The target was a DUF2171 domain-containing protein from a Nitrososphaerota archaeon.

Target sequence: MNHISHEQYHKLGPNPKKEARGINDYDLGEVHEVEPDIVVTKKGVLDKGKFYLPKSLVNRFDGDKVLFSISKEDAEFYRKD

Starting antibody Fv, numbered sequentially along each chain: VH: QVQLLESGAVLARPGTSVKISCKASGFTFTSSIIHWVKQRPGQGLEWIGGNLISIDLSMYDPKFQGRVTITADTSTSTVFMELSSLRSEDTAVYYCARLSIVSASYWGQGTLVTVSS VL: DIQMTQSPSSLSASVGDRVTITCKASQDIYPGVSWYQQKPEKAPKSLIYYTDNLEDGVPSRFSGSGSGTDYTLTISSLQPEDFATYYCLQFDFLSATFGGGTKVEIK

Structure prediction before any mutation:
């Protein structure tokens, strides 16, 4: 089981930006904003959509990546353009 | 200081609707997830649904789908739950809560809804 | 849909006893469970988040553990104020589920 401590959530800050990835390395973009219950991610400037992901979906941190336990299909429920 | 303040007790007749409110303070409302939880007298906690405020995504337990509507008003930092077609088994205390698996959870004081003919 | 089976549904214990409460999920869950204590006519109180992290102000006699489908709450030495009903909670990405509760009564 992956255990993420309270201290590890401080590493989600936008500086330096973390890459966000889902199951099977699905590209969720980069961490844009970290809020109390939610991590907001964004795919580049050309794609205006953002993912508003509950923090409970964070699986682990892996170097400069944040890995979310979410599939491509399910991530669309949390997307807002 | 986190606070979730619910509206007052309601006495309702079967077949009508009730709408109860939950006013939030002491945390960033627009980036929160607010849940509603039912508890019948002498019974356990039952999740009704929730709202992810930032994108207005409502989520419902299948048992309540079609009878419950959860909405939010960001201008007043308030979440509402409306339950329609009331039945006697809807007599319960209804909690709003900011529930979390990754950090602390906070609960409203509960709203008693009594459905009687 | 994930079912959470909490056991036992009730138990009787004496002050000083070690108490273990379990929640079993119908399939693997992530990231785990949170645990709540509720006394009569009161709102629930948060005890543990993320399976084994104690909330601030919660006595160290409370502990949580588990992974996959099996999660436990342990009270190492039961105190008079611990007689209450305990609930686990898990989140799925579009829903959440409480365990059925465990009432801890004085023997």
């Amino acid at each position: 089981m992956n255990h993420i401590s309270h201290e590890q959530y401080h590493k989600l800050g936008p500086n330096p930006k973390k890459e966000a990835r889902g199951i099977n390395d699905y590209d969720l973009g980069e961490v844009h904003e970290v809020e109390p219950d939610i991590v907001v991610t964004k795919k580049g400037v050309l794609d205006k959509g953002k993912f508003y992901l509950p923090k409970s979906l964070v699986n682990r941190f892996d170097g400069d990546k944040v890995l979310f336990s979410i599939s491509k299909e399910d991530a669309e429920f949390y997307r807002k353009d | 200081q986190v606070q979730l303040l619910e509206s007052g007790a309601v006495l309702a007749r079967p077949g009508t609707s009730v709408k109860i409110s939950c006013k939030a303070s002491g945390f960033t409302f627009t980036s929160s997830i607010i849940h509603w939880v039912k508890q019948r007298p002498g019974q356990g906690l039952e999740w009704i649904g929730g709202n992810l405020i930032s994108i207005d995504l409502s989520m419902y337990d299948p048992k309540f789908q079609g009878r419950v509507t959860i909405t939010a008003d960001t201008s007043t930092s308030t979440v509402f739950m409306e339950l329609s077609s009331l039945r006697s088994e809807d007599t319960a205390v209804y909690y709003c809560a900011r529930l979390s698996i990754v950090s602390a959870s906070y609960w409203g004081q509960g709203t008693l809804v009594t459905v009687s003919s | 849909d994930i079912q959470m089976t909490q056991s036992p549904s009730s138990l009787s214990a004496s002050v000083g006893d070690r108490v273990t409460i379990t929640c079993k999920a119908s399939q693997d869950i992530y990231p785990g469970v949170s645990w709540y204590q509720q006394k009569p006519e009161k709102a629930p109180k948060s005890l543990i988040y993320y399976t084994d992290n104690l909330e601030d102000g919660v006595p160290s006699r409370f502990s949580g553990s588990g992974s996959g489908t099996d999660y436990t709450l342990t009270i190492s030495s039961l105190q008079p104020e611990d007689f209450a009903t305990y609930y686990c909670l898990q989140f799925d990405f579009l829903s959440a589920t409480f365990g059925g509760g465990t009432k801890v009564e004085i023997k």

All structures and outcomes here reflect how a model saw the interface, and none came from an experiment.

## Round 1: heavy-chain I33->L

In CDR-H1, heavy-chain I33 rested against the target's D37, I38 and P54 and made a backbone hydrogen bond to D37. With leucine there, predicted binding was weaker, and the baseline stayed as it was.

The variant could not be placed reliably on the target. Leucine matches isoleucine in size but branches one carbon further out, so this spot probably depended on shape as well as hydrophobicity.

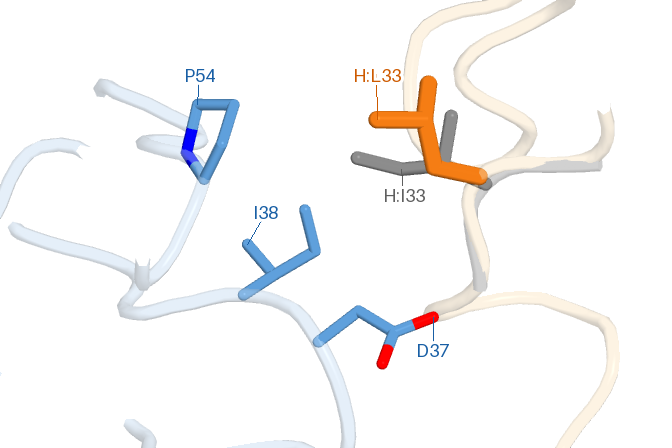
Heavy-chain I33->L beside target D37, I38 and P54, with the old side chain gray, the new one orange and target residues blue. The close-ups each come from a single predicted structure, whose polar contacts are dashed; the text follows the consensus of the predictions, so the two can differ.

## Round 2: light-chain F93->W

Light-chain F93, in CDR-L3, lay against D74 and Y78 on a target helix, with a backbone hydrogen bond to Y78. The swap to tryptophan was predicted to diminish binding and was dropped.

No dependable pose emerged. The larger double ring may have needed more room than the helix allowed.

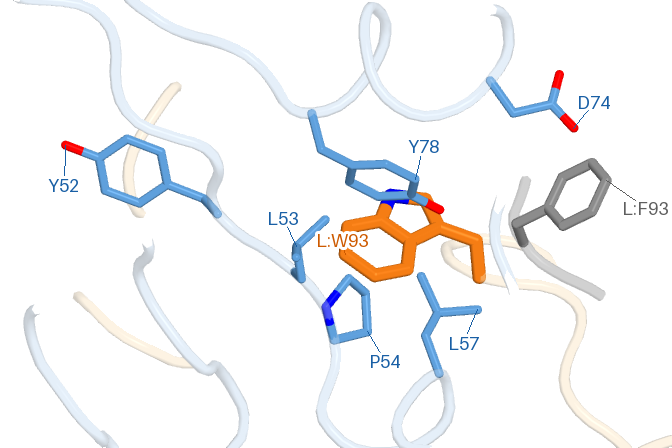
Light-chain F93->W laid onto the earlier pose, near target L57, D74 and Y78.

## Round 3: light-chain I29->R

Light-chain I29 sat in CDR-L1 without any lasting contact with the target. Arginine left predicted binding essentially unchanged, so the baseline kept isoleucine.

The variant's pose was uncertain, leaving no evidence that the added positive charge found a partner.

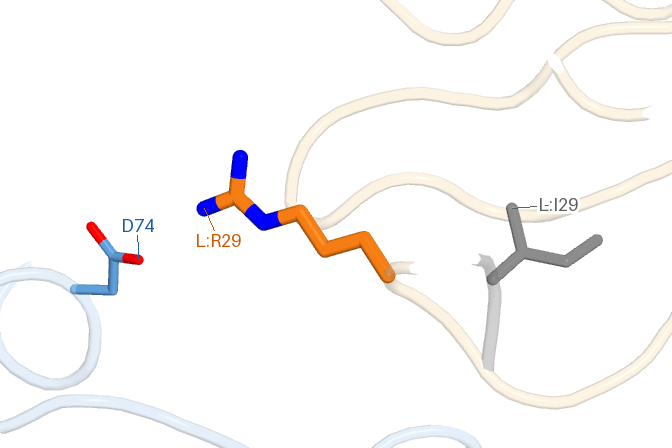
Light-chain I29->R laid onto the earlier pose, with target D74.

## Round 4: heavy-chain L52->F

From CDR-H2, heavy-chain L52 touched a hydrophobic patch formed by target I38, P54 and Y78. The modelled interaction got weaker with phenylalanine, and leucine was retained.

The model did not settle on a binding arrangement. A rigid, flat ring plausibly fitted among these side chains less well than the smaller leucine.

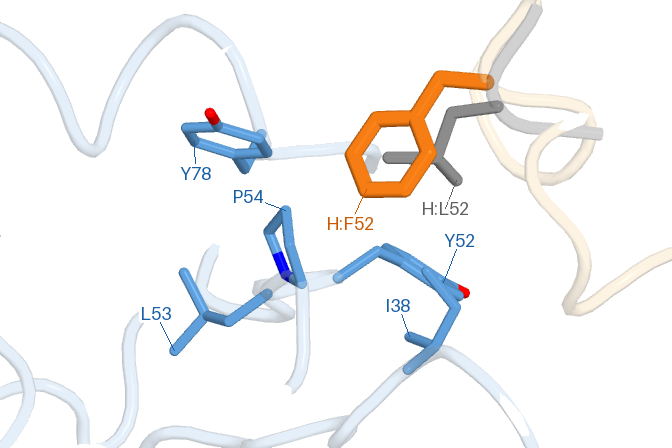
Heavy-chain L52->F among target I38, Y52, P54 and Y78.

## Round 5: light-chain F93->V

This swap put valine in place of the light-chain phenylalanine that leaned on target D74 and Y78. Predicted binding was much stronger, and the variant became the baseline.

V93 kept the D74 contact and the backbone hydrogen bond to Y78, and it reached the target's hydrophobic L57 and I70. Elsewhere, heavy-chain L52 met target Y52, light-chain F91 met S56, and light-chain Y30 met M1. Hydrogen bonds from heavy-chain S31 to E35 and from light-chain Y30 to the V58 backbone were lost. Together with the tryptophan result, this suggested that a compact side chain let the loop seat better than a ring did.

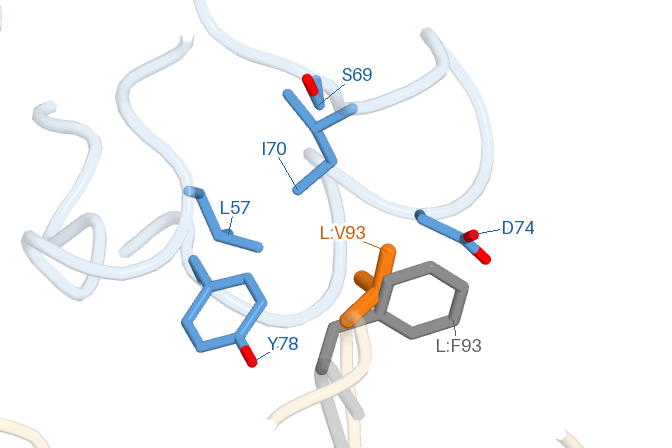
Light-chain F93->V with target L57, I70, D74 and Y78.

## Round 6: light-chain L94->I

Next along CDR-L3, light-chain L94 contacted the target's helical F77 and Y78. Isoleucine was predicted to destabilize the complex and was not carried forward.

I94 only grazed Y78 and no longer reached F77, while light-chain Y30 lost touch with M1. Moving the branch closer to the backbone probably drew hydrophobic surface away from the two rings.

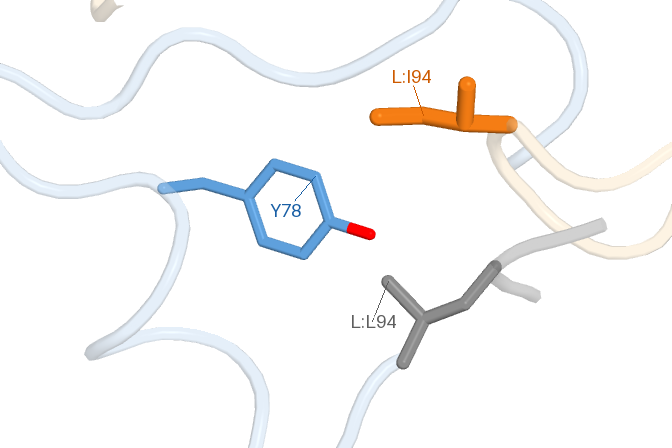
Light-chain L94->I near target Y78, with the old binder laid onto the new pose.

## Round 7: heavy-chain L52->Y

In the baseline, heavy-chain L52 nestled among target I38, Y52, P54 and Y78. Tyrosine made the modelled interaction far weaker, so the swap was discarded.

As with phenylalanine, no trustworthy pose was found. Ring bulk was the likely shared problem, and tyrosine may also have pushed a polar hydroxyl into hydrophobic surroundings.

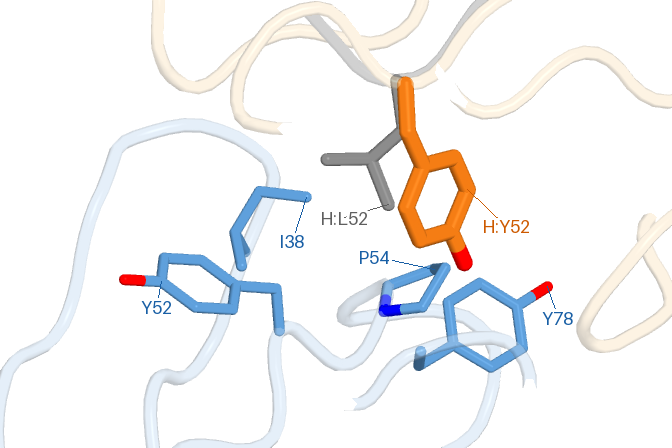
Heavy-chain L52->Y laid onto the earlier pose, among target I38, Y52, P54 and Y78.

## Round 8: light-chain Y50->R

Light-chain Y50, in CDR-L2, lay along H3 and I4 near the target's N-terminus and hydrogen-bonded to the I4 backbone. Arginine was predicted to diminish binding sharply, and tyrosine stayed.

The variant's position on the target was unresolved. Arginine can donate hydrogen bonds, but its flexible, charged side chain was probably a poor substitute for a ring that both supplied a flat surface and held a hydroxyl in place.

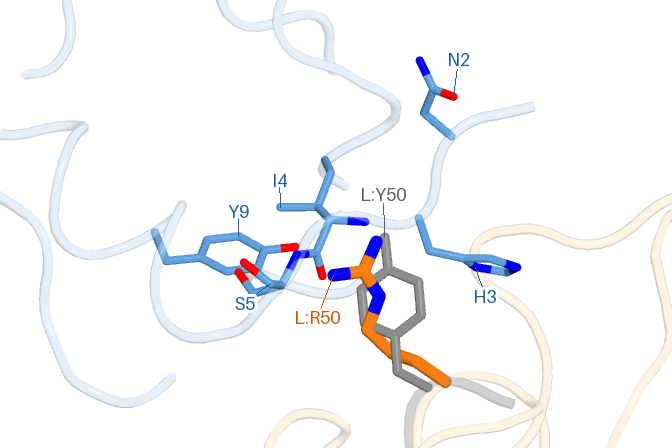
Light-chain Y50->R laid onto the earlier pose, beside target H3, I4, S5 and Y9.

## Round 9: heavy-chain I33->Y

Heavy-chain I33, still touching target D37, I38 and P54, was exchanged for tyrosine. Predicted binding was much weaker, and the baseline stood.

There was no reliable pose to inspect. At a site that had not accommodated even leucine, a large ring probably crowded the target and disturbed the backbone hydrogen bond to D37.

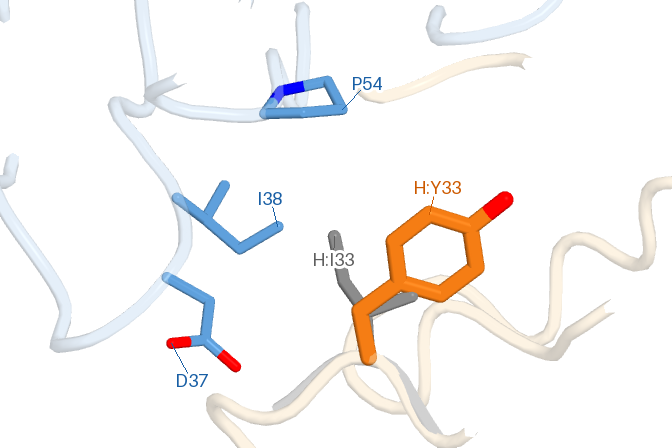
Heavy-chain I33->Y laid onto the earlier pose, against target D37, I38 and P54.

## Round 10: heavy-chain I33->V

Valine kept the branching of heavy-chain I33 while removing one carbon from the side chain that met target D37, I38 and P54. The modelled interaction got weaker, so isoleucine remained.

V33 held no persistent contact with the target. Heavy-chain S54 gained a backbone hydrogen bond to K80, and light-chain Y30 lost M1. Taken together, the swaps at this position suggested that both isoleucine's length and its branching mattered.

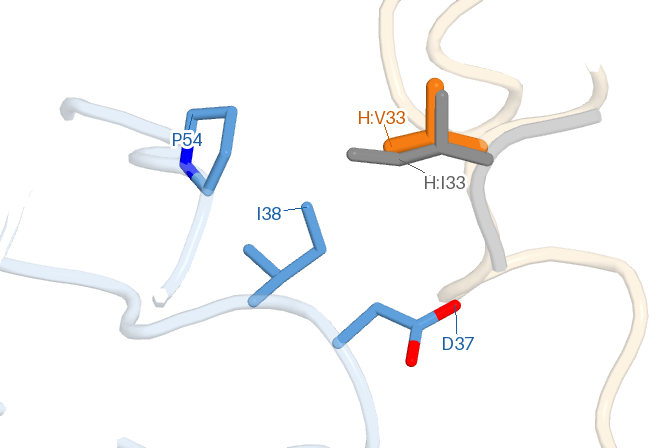
Heavy-chain I33->V with target D37, I38 and P54.

## Round 11: heavy-chain S31->G

Heavy-chain S31, in CDR-H1, touched target E35 but had not hydrogen-bonded to it since round 5. Glycine was predicted to boost binding, and it joined light-chain V93 in the baseline.

G31 formed a backbone-to-backbone hydrogen bond with target D37. Heavy-chain T28 came against P36 and heavy-chain R98 added close contact with D37, although light-chain Y30 lost M1 and light-chain V93 lost L57. Having no side chain, glycine probably let CDR-H1 approach the target loop closely enough for the backbones to pair.

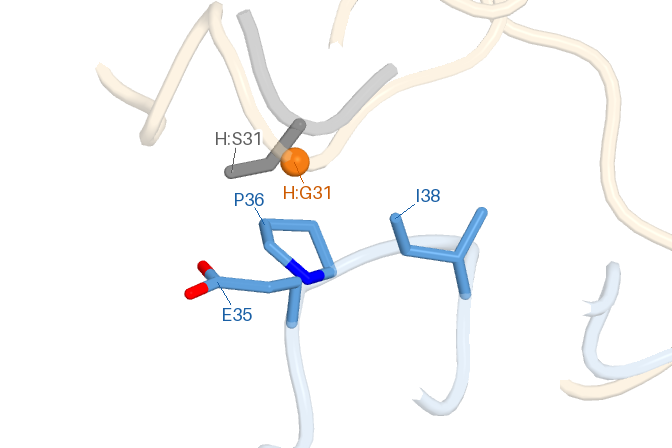
Heavy-chain S31->G beside target E35, P36 and I38.

## Round 12: heavy-chain G31->M

Methionine replaced heavy-chain G31, whose link to the target was its backbone hydrogen bond with D37. This swap was predicted to destabilize the complex, and glycine was kept.

M31 reached target E35 and Y52, and heavy-chain L57 picked up F77. However, the bond from position 31 to D37 vanished, heavy-chain T28 left P36, and heavy-chain I33 lost both its hydrogen bond and its packing with D37. The long side chain seemed to prop the loops apart, costing more than its new contacts offered.

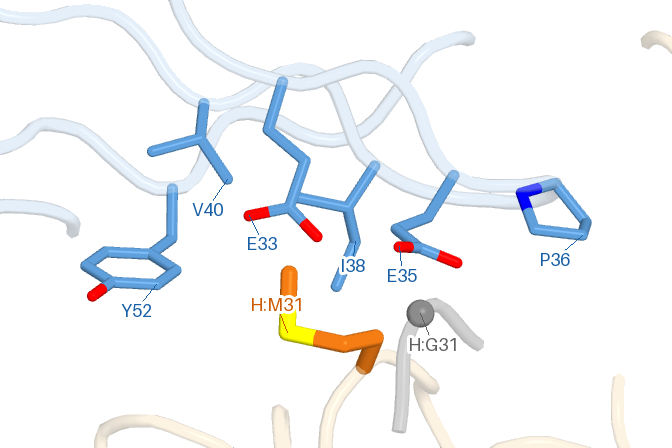
Heavy-chain G31->M near target E33, E35, P36 and Y52.

## Round 13: light-chain P31->G

On the light chain, P31 of CDR-L1 rested on target S56. Predicted binding was about the same with glycine, and the baseline did not change.

G31 only brushed S56. Neither the proline's contact nor its rigidity appeared to contribute much in this design.

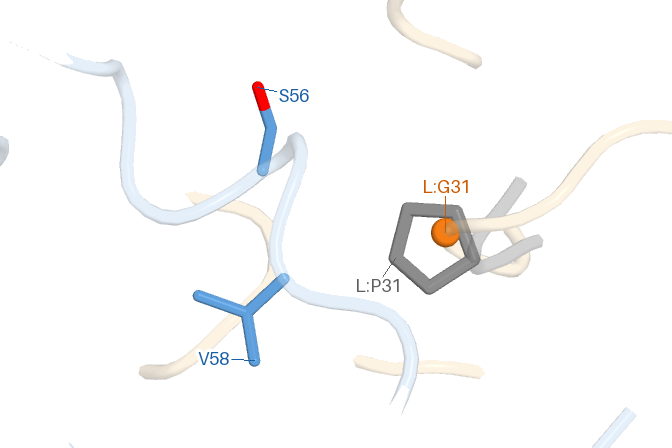
Light-chain P31->G with target S56 and V58.

## Round 14: heavy-chain G31->P

Here proline took the place of heavy-chain G31, the backbone partner of target D37. The modelled interaction got much weaker, and the swap was set aside.

The model gave no convincing placement. Proline lacks a backbone NH, restricts backbone angles and adds bulk, any of which could have prevented the close pairing that glycine allowed.

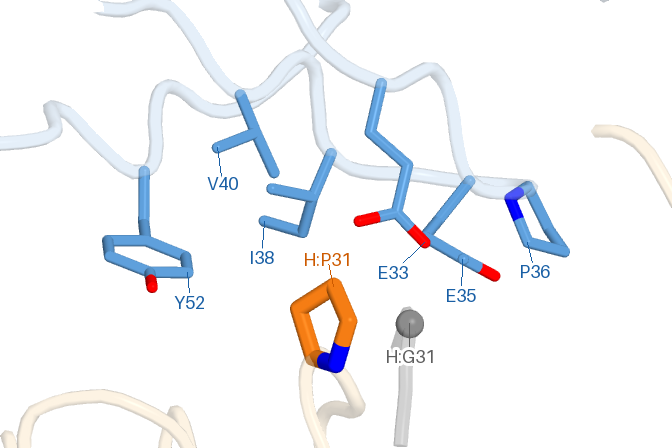
Heavy-chain G31->P near target E33, E35, P36 and Y52.

## Round 15: heavy-chain S54->K

Heavy-chain S54, in CDR-H2, touched only target Y52. Lysine was predicted to stabilize the complex and entered the baseline.

K54 formed salt bridges with target E33 and E35 while lying against I38 and Y52. New contacts also joined heavy-chain M59 to Y78, light-chain Y30 to H3, and light-chain Y50 to S5. Lysine likely suited the site because its hydrocarbon stem could cross a hydrophobic surface and deliver a positive charge to glutamates beyond serine's reach.

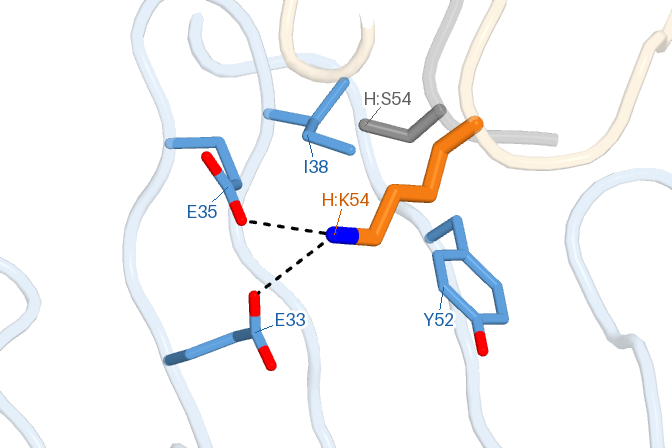
Heavy-chain S54->K with target E33, E35, I38 and Y52.

## What the predictions favored

The best design combined light-chain F93->V with heavy-chain S31->G and S54->K. Its predicted binding was far stronger than that of the starting antibody, and its interface was modelled with confidence.

Final sequence: VH: QVQLLESGAVLARPGTSVKISCKASGFTFTGSIIHWVKQRPGQGLEWIGGNLIKIDLSMYDPKFQGRVTITADTSTSTVFMELSSLRSEDTAVYYCARLSIVSASYWGQGTLVTVSS VL: DIQMTQSPSSLSASVGDRVTITCKASQDIYPGVSWYQQKPEKAPKSLIYYTDNLEDGVPSRFSGSGSGTDYTLTISSLQPEDFATYYCLQFDVLSATFGGGTKVEIK

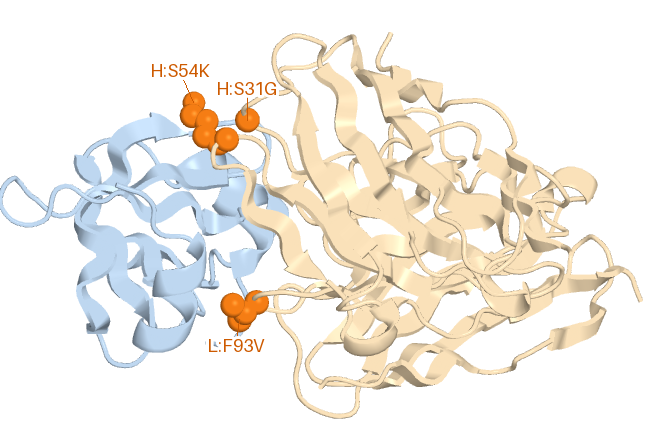
The whole final complex, with the target pale blue, the binder pale orange and the side chains that differ from the start as orange spheres.

Along the target's acidic stretch from E33 to D37, the predictions favored close backbone contact and well-placed positive charge. Glycine at heavy-chain 31 paired with D37, heavy-chain R98 formed a salt bridge to the same residue, and lysine at heavy-chain 54 engaged E33 and E35.

On the hydrophobic surfaces, they favored precisely shaped aliphatic side chains: isoleucine at heavy-chain 33 and leucine at heavy-chain 52 against I38 and P54, valine at light-chain 93 against I70 and D74, and leucine at light-chain 94 against F77 and Y78. The target's N-terminal segment was better served by tyrosine at light-chain 50, with its ring and its hydrogen bond to I4.

The choices to avoid, according to the predictions, were aromatic rings at heavy-chain 33 and 52 or light-chain 93, methionine or proline at heavy-chain 31, and arginine at light-chain 50. Even conservative swaps at heavy-chain 33 and light-chain 94 weakened modelled binding, so matching hydrophobicity without matching shape was not enough.